# Side-chain swaps in a minibinder against a VOC family protein

The target was a VOC family protein from Micrococcales, possibly a single domain of it: MISESTAVATFSTDSIDDAIAFYGTTLGLQVLGPDTVGVEDAMVVRAAGGTAAFIYLKDDHVPATHTVLTLLVDDLDAVVAELGRAGVKPELLEWTDEQGIARGVEGMPPSAWVKDPAGNWVCFTEADMALAGGAAAA

The starting design was a 72-residue minibinder: GGVMQSFRQDEGKATVFLIAYDQDPDNPGVLTIRQVRRVTLPRTASREEFIAEMQKAFKELMAAVAAEDAAN

Structure prediction before any mutation:
Amino acid sequence: MISESTAVATFSTDSIDDAIAFYGTTLGLQVLGPDTVGVEDAMVVRAAGGTAAFIYLKDDHVPATHTVLTLLVDDLDAVVAELGRAGVKPELLEWTDEQGIARGVEGMPPSAWVKDPAGNWVCFTEADMALAGGAAAA
Amino acid sequence: GGVMQSFRQDEGKATVFLIAYDQDPDNPGVLTIRQVRRVTLPRTASREEFIAEMQKAFKELMAAVAAEDAAN
């Protein structure tokens, strides 16, 4: 039954080892590598809500010019600081500040974008379940 | 609920999507998309121009969410 299906996003990389290091070590997400997936050219990334992405090696990979994955986080500033310690900085975009943070729209939670090693765009958005300034519910 | 951003770039323009959602507290990977607005500007536009258009779009987005809540 389609209505009972589980969705998994899919995108490519030009290096499985680099993607594993980025999503697993740098981002701290659970990664299922080739040994678990059963093929040497694929991997799975999981987040709190389950499987986020199936990523496969593609020799002629072309980076997207759009967001391919959004991760909802509790505290964007803390995430950006953690990424910075791992050598990953938010990318500068036309609507971001000089630190690569998309803030300045009053009332709207901030966002930031990074590139994975294959040039894919990953967005972090601060999850705000309450506009009264409380932390997002987990 | 929350609002997340996504973007695409094409033909010298950037489009920023503002996406209002509710998150299932028992199942965090399940989102309900409430309302979507988008802003498209040339990539040569200033940050101030982007912020102004995004602010307008955000106000419209949140007004639409509020109207849905009032209707339910």
């Amino acid at each position: 039954m389609i209505s009972e299906s589980t969705a998994v996003a899919t995108f490519s990389t030009d290096s499985i080892d680099d993607a594993i290091a980025f999503y697993g070590t740098t981002l701290g997400l659970q990664v299922l590598g080739p040994d678990t997936v059963g093929v040497e050219d694929a991997m799975v990334v999981r987040a709190a809500g389950g499987t986020a992405a199936f990523i496969y090696l593609k020799d002629d990979h072309v980076p997207a010019t759009h967001t391919v994955l959004t991760l909802l986080v509790d505290d964007l500033d803390a995430v950006v600081a953690e990424l910075g310690r791992a050598g990953v900085k938010p990318e500068l975009l036309e609507w971001t500040d000089e630190q690569g943070i998309a803030r300045g729209v009053e009332g709207m939670p901030p966002s930031a974008w990074v590139k994975d090693p294959a040039g894919n765009w990953v967005c972090f958005t601060e999850a705000d379940m309450a506009l009264a300034g409380g932390a997002a519910a987990a | 609920g929350g609002v997340m951003q996504s973007f695409r770039q094409d033909e010298g323009k950037a489009t920023v999507f503002l996406i209002a959602y509710d998150q299932d507290p028992d199942n965090p990977g399940v989102l309900t998309i409430r309302q979507v607005r988008r802003v498209t500007l040339p990539r040569t536009a200033s940050r101030e121009e982007f912020i102004a258009e995004m602010q307008k779009a955000f106000k419209e987005l949140m007004a639409a969410v509020a109207a849905e809540d009032a209707a339910n």

The site spanned target strands bearing L72, W113 and W121 and neighboring loops, including T65–T67, L93–D97 and A102–P109. The binder faced it with three strands and a helix. All structures and binding effects here came from computation, not measurement. Each variant was compared with the template, the best design up to that point.

## S6G, F7D and F50I

On the binder's first strand, S6 grazed target T67 and W113, while F7 nestled among target H66, L93, W95, W113 and W121. Helix residue F50 met target E94 and W95. The variant was predicted to reduce affinity sharply. No reliable pose emerged; burying aspartate among tryptophans was one plausible cost.

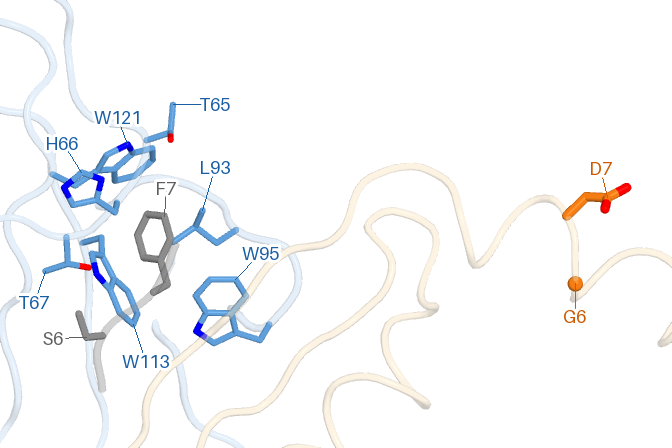
F7D and S6G overlaid on the earlier pose near target W95, W113 and W121, with old side chains gray, new ones orange and target residues blue. These views use one predicted model apiece and draw its polar contacts as dashes; the description keeps to bonds found in a majority of the models.

## F58K and N72D

Helix residue F58 lay against target V105, G107 and M108; binder N72 had no steady partner. These swaps appeared detrimental to predicted binding. The pose was uncertain, but lysine probably suited that greasy loop poorly.

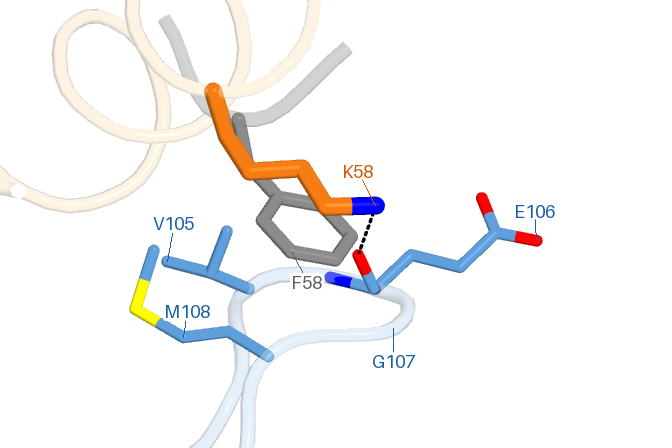
F58K beside target V105, G107 and M108.

## F7H and L18I

F7 occupied the tryptophan-lined pocket, and second-strand L18 touched target M108. Taking on both swaps meant a predicted loss of binding. With no dependable pose, histidine's polarity and isoleucine's branching both remained suspects.

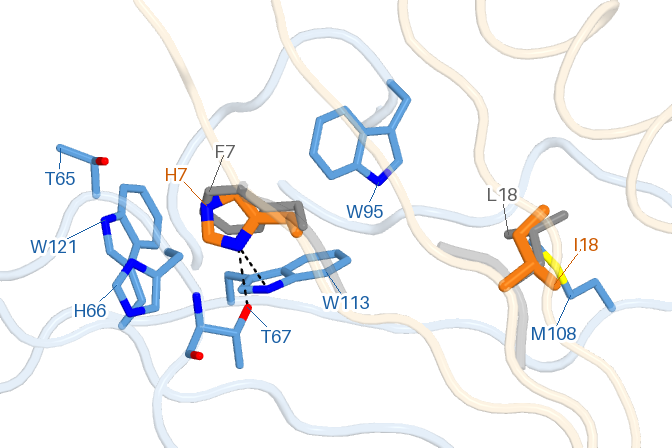
F7H and L18I with target W95, M108, W113 and W121.

## R47Y and Q55L

On the helix, R47 rested along target W95–D97 and hydrogen-bonded to the T96 and R103 backbone. Q55 met target V105 and hydrogen-bonded to the E106 backbone. The variant was expected to associate less readily than the template. Its placement was unclear, though losing those bonds could have hurt.

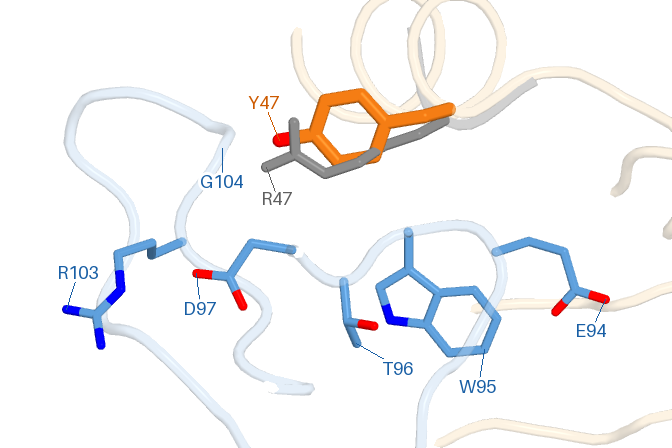
R47Y near target W95, T96, D97 and R103.

## Q5R and R43G

First-strand Q5 hydrogen-bonded to target W95 and touched M108, S111 and W113. Loop residue R43 formed a salt bridge with target E94. Predicted affinity fell steeply. No pose was trustworthy; arginine may have crowded the recess, and glycine could not keep the bridge.

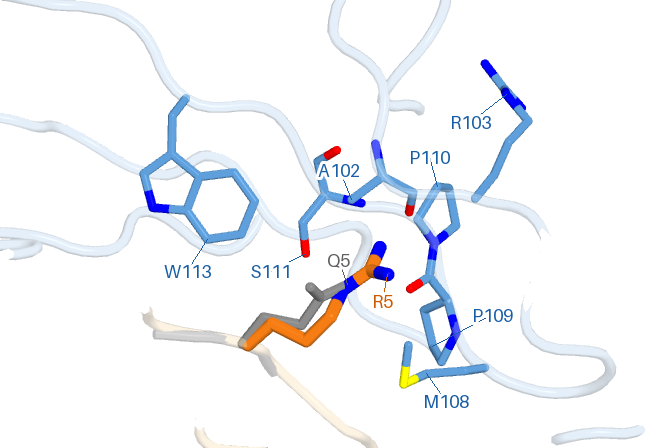
Q5R overlaid on the earlier pose near target M108, S111 and W113.

## V3I, S6T and R43E

First-strand V3 touched target M108, S6 skimmed target T67 and W113, and R43 paired with target E94. The computed reading was a large loss in affinity. The complex could not be modelled convincingly, but glutamate facing E94 would have turned attraction into repulsion.

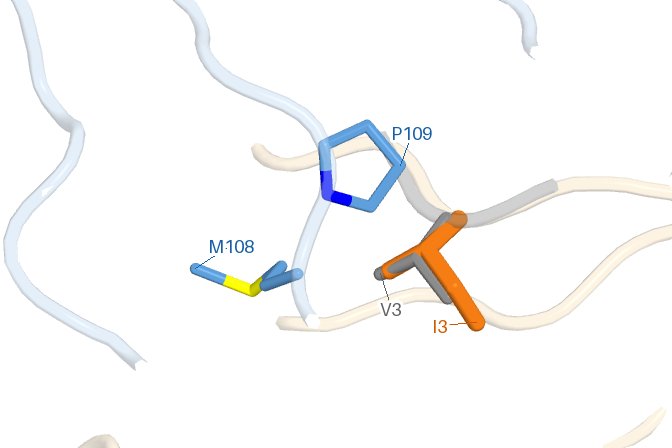
V3I beside target M108 and P109.

## Q5M and Q9R

Q5 hydrogen-bonded to target W95, while first-strand Q9 made backbone bonds with target T65. The pair was predicted to be roughly affinity-neutral, and the template stayed. M5 touched target A102, M108 and W113 without the hydrogen bond. R9 kept its backbone bonds and bridged to target E94, while binder R47 lost contact with target W95 and R103. Gains and losses may have cancelled.

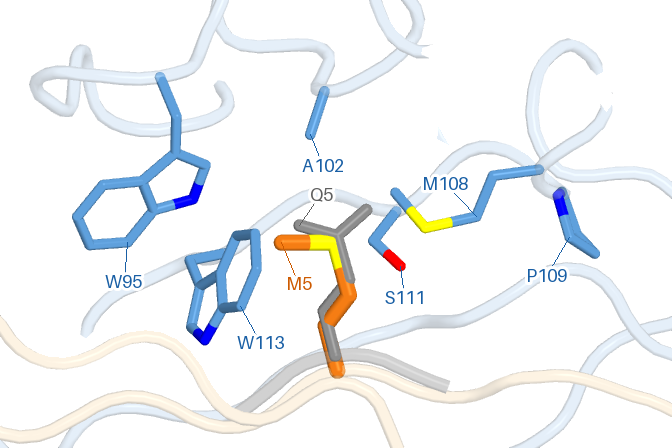
Q5M among target W95, A102, M108 and W113.

## S6D and R43S

S6 only brushed target T67 and W113, and R43 offset the charge of target E94. The swaps appeared detrimental to modelled binding. The pose was unresolved. Every variant replacing R43 had fared worse, suggesting its bridge mattered, although each had also carried other swaps.

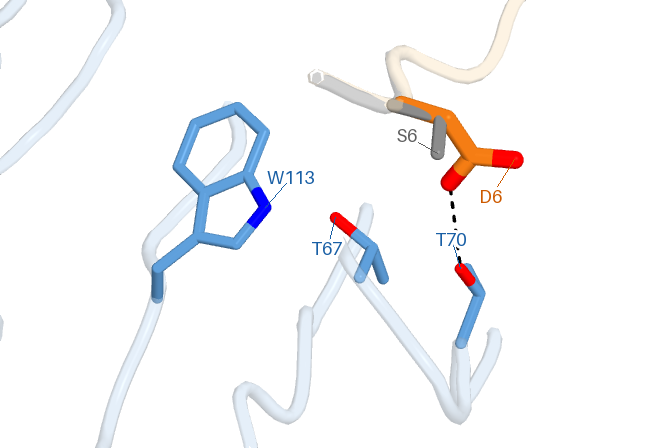
S6D near target T67, T70 and W113.

## M4T and M54V

First-strand M4 reached target L72 and T125; helix residue M54 reached target W95 and V105. Adopting these swaps brought an expected loss of binding. No firm pose resulted, and the shorter, branched side chains may have left gaps.

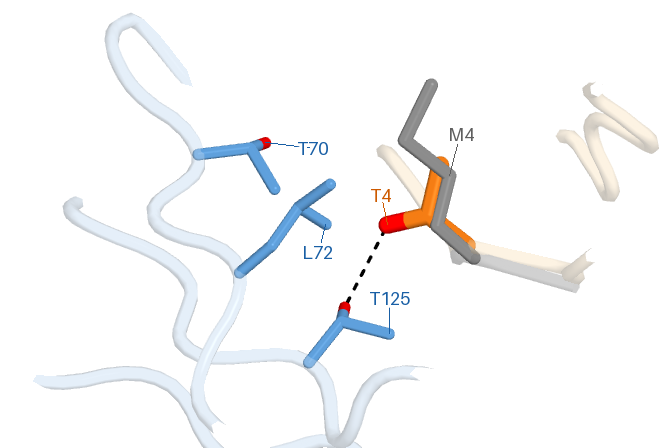
M4T beside target T70, L72 and T125.

## M4L, L18Q and M54I

M4 lay against target L72 and T125, L18 against target M108, and M54 against target W95 and V105. The variant was predicted to associate less readily than the template. All three replacements kept those partners, and I54 added target M108, but binder Q5 and R47 lost contact with target W95. The contacts did not clearly explain the loss; polar glutamine beside M108 was one possibility.

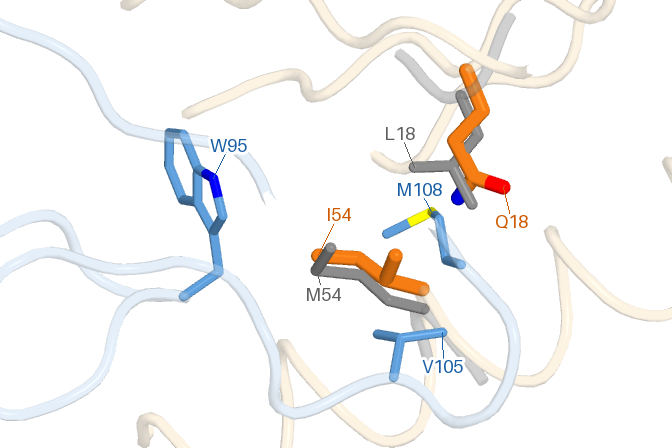
M54I and L18Q with target W95, V105 and M108.

## M4R and A14D

M4 covered target L72 and T125, while second-strand A14 lightly touched target E94 and W95. Computed affinity fell. The binder's position was uncertain, but charge beside L72, or another acid near E94, was probably unwelcome.

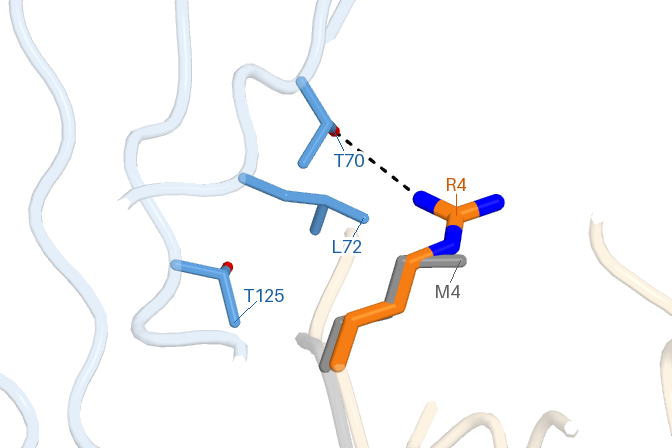
M4R near target T70, L72 and T125.

## V3H, M4A and F7H

V3 met target M108, M4 met target L72 and T125, and F7 filled the pocket beside target W113. The prediction was a large drop in affinity. No credible pose formed, plausibly because the first strand had surrendered much of its hydrophobic surface.

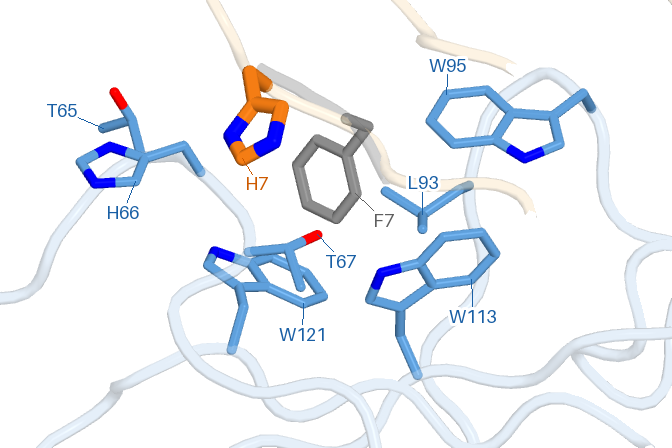
F7H overlaid on the earlier pose among target L93, W95, W113 and W121.

## Q9R and Q23R

Q9 bonded to target T65 through its backbone, and second-strand Q23 grazed target L72 and M129. The pair was predicted to enhance affinity and became the template. R9 formed a salt bridge with target E94, and R23 with target D128. Binder Y21 also gained a hydrogen bond to the target's D128 backbone. Matching these acids probably helped, though Q9R had brought no net gain alongside Q5M.

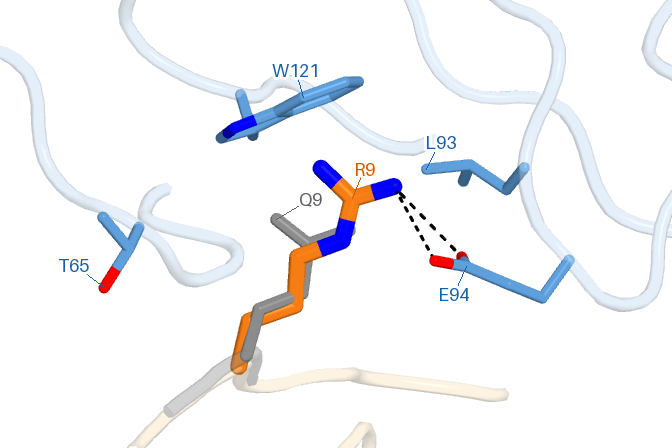
Q9R near target T65, L93, E94 and W121.

## G29Y and F50W

Loop residue G29 hardly reached target G49, while F50 sat against target E94 and W95. The swaps appeared beneficial to predicted binding and joined the template. Y29 covered target A48 and G49, W50 kept the old partners, and binder I51 gained target G104. Larger rings likely buried more surface, even as binder Q5 lost its hydrogen bond to target W95.

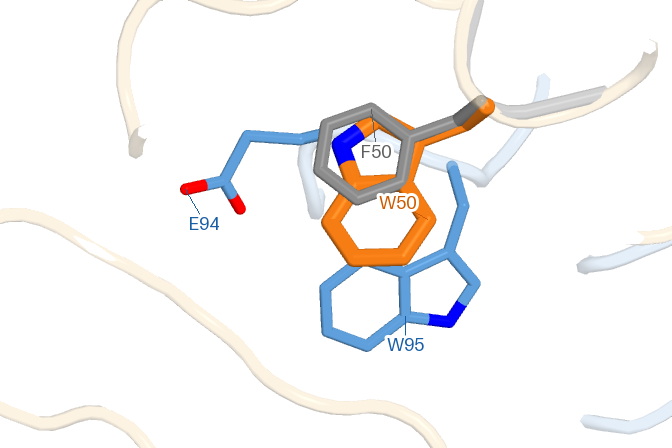
F50W beside target E94 and W95.

## G1V and Q55F

Terminal G1 brushed target D128, and Q55 touched target V105 and hydrogen-bonded to the E106 backbone. Taking on this pair meant a large predicted loss of binding. V1 gained a backbone bond with target M129, but F55 retained only target V105, and binder R47 left target W95. As with Q55L, losing the bond to E106 was a plausible cost.

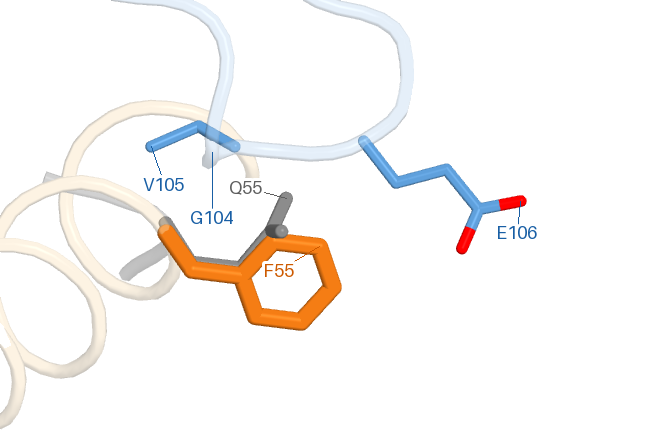
Q55F near target G104, V105 and E106.

## F7M and V16P

F7 touched target L93, W95, W113 and W121 and made backbone bonds with T67; second-strand V16 touched target W95. The variant was expected to associate less readily than the template. M7 kept all but L93, and P16 still met target W95. Binder Q5 gained hydrogen bonds, but R43 lost its bridge, R47 left target W95 and M54 left target V105. Proline, lacking a backbone NH, may have distorted the sheet.

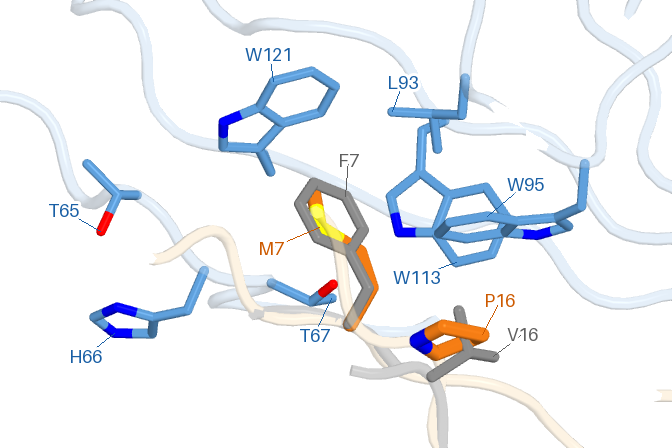
F7M and V16P with target T67, W95, W113 and W121.

## F7M, R8Q and R38E

F7 sat in its pocket, neighboring R8 touched target H66, and third-strand R38 had no steady partner. Predicted affinity rose, and all three swaps were kept. M7 held the target tryptophans and T67, Q8 still met target H66, and E38 made no lasting contact. Binder R9 gained target L93 and W95, perhaps using room left by the phenyl ring. No swap could be credited alone, but methionine's tolerance here pointed to V16P as the earlier liability.

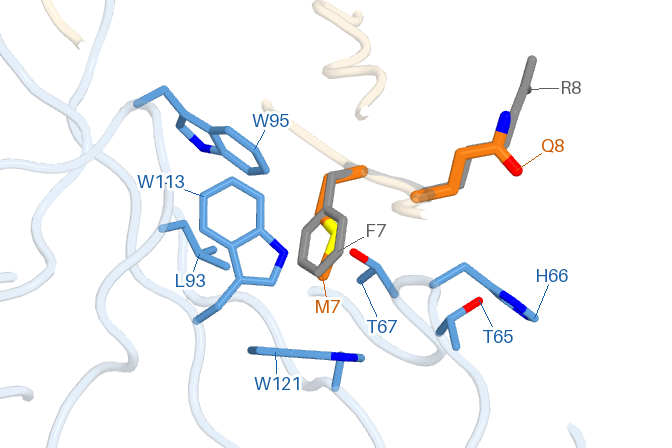
F7M and R8Q with target H66, L93, W95, W113 and W121.

## What this target wants from a binder

The best design carried F7M, R8Q, Q9R, Q23R, G29Y, R38E and F50W. It had a confidently modelled interface and was predicted to bind far better than the start: GGVMQSMQRDEGKATVFLIAYDRDPDNPYVLTIRQVREVTLPRTASREEWIAEMQKAFKELMAAVAAEDAAN

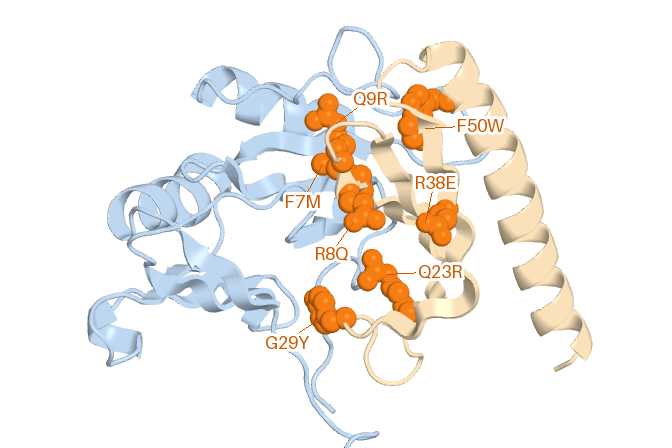
The final complex, with the target pale blue, the binder pale orange and side chains changed from the start as orange spheres.

The predictions favored a first strand paired by backbone bonds to target T65 and T67, with methionine or phenylalanine at binder position 7 among the target tryptophans. Around it, they favored hydrophobic cover: binder M4 on target L72, V3 and L18 on target M108, W50, M54 and F58 across target W95 and V105–M108, and Y29 over target A48 and G49.

They also favored binder arginines at 9 and 43 beside target E94 and at 23 near target D128, where the final contact was a backbone hydrogen bond. Binder R47 and Q55 supplied further bonds to the target's loop backbone.

The models argued against polar or charged residues at the hydrophobic positions, acids near target E94, proline in the second strand, and replacing R43, R47 or Q55. Because swaps always came in groups, each single-position preference remained an inference.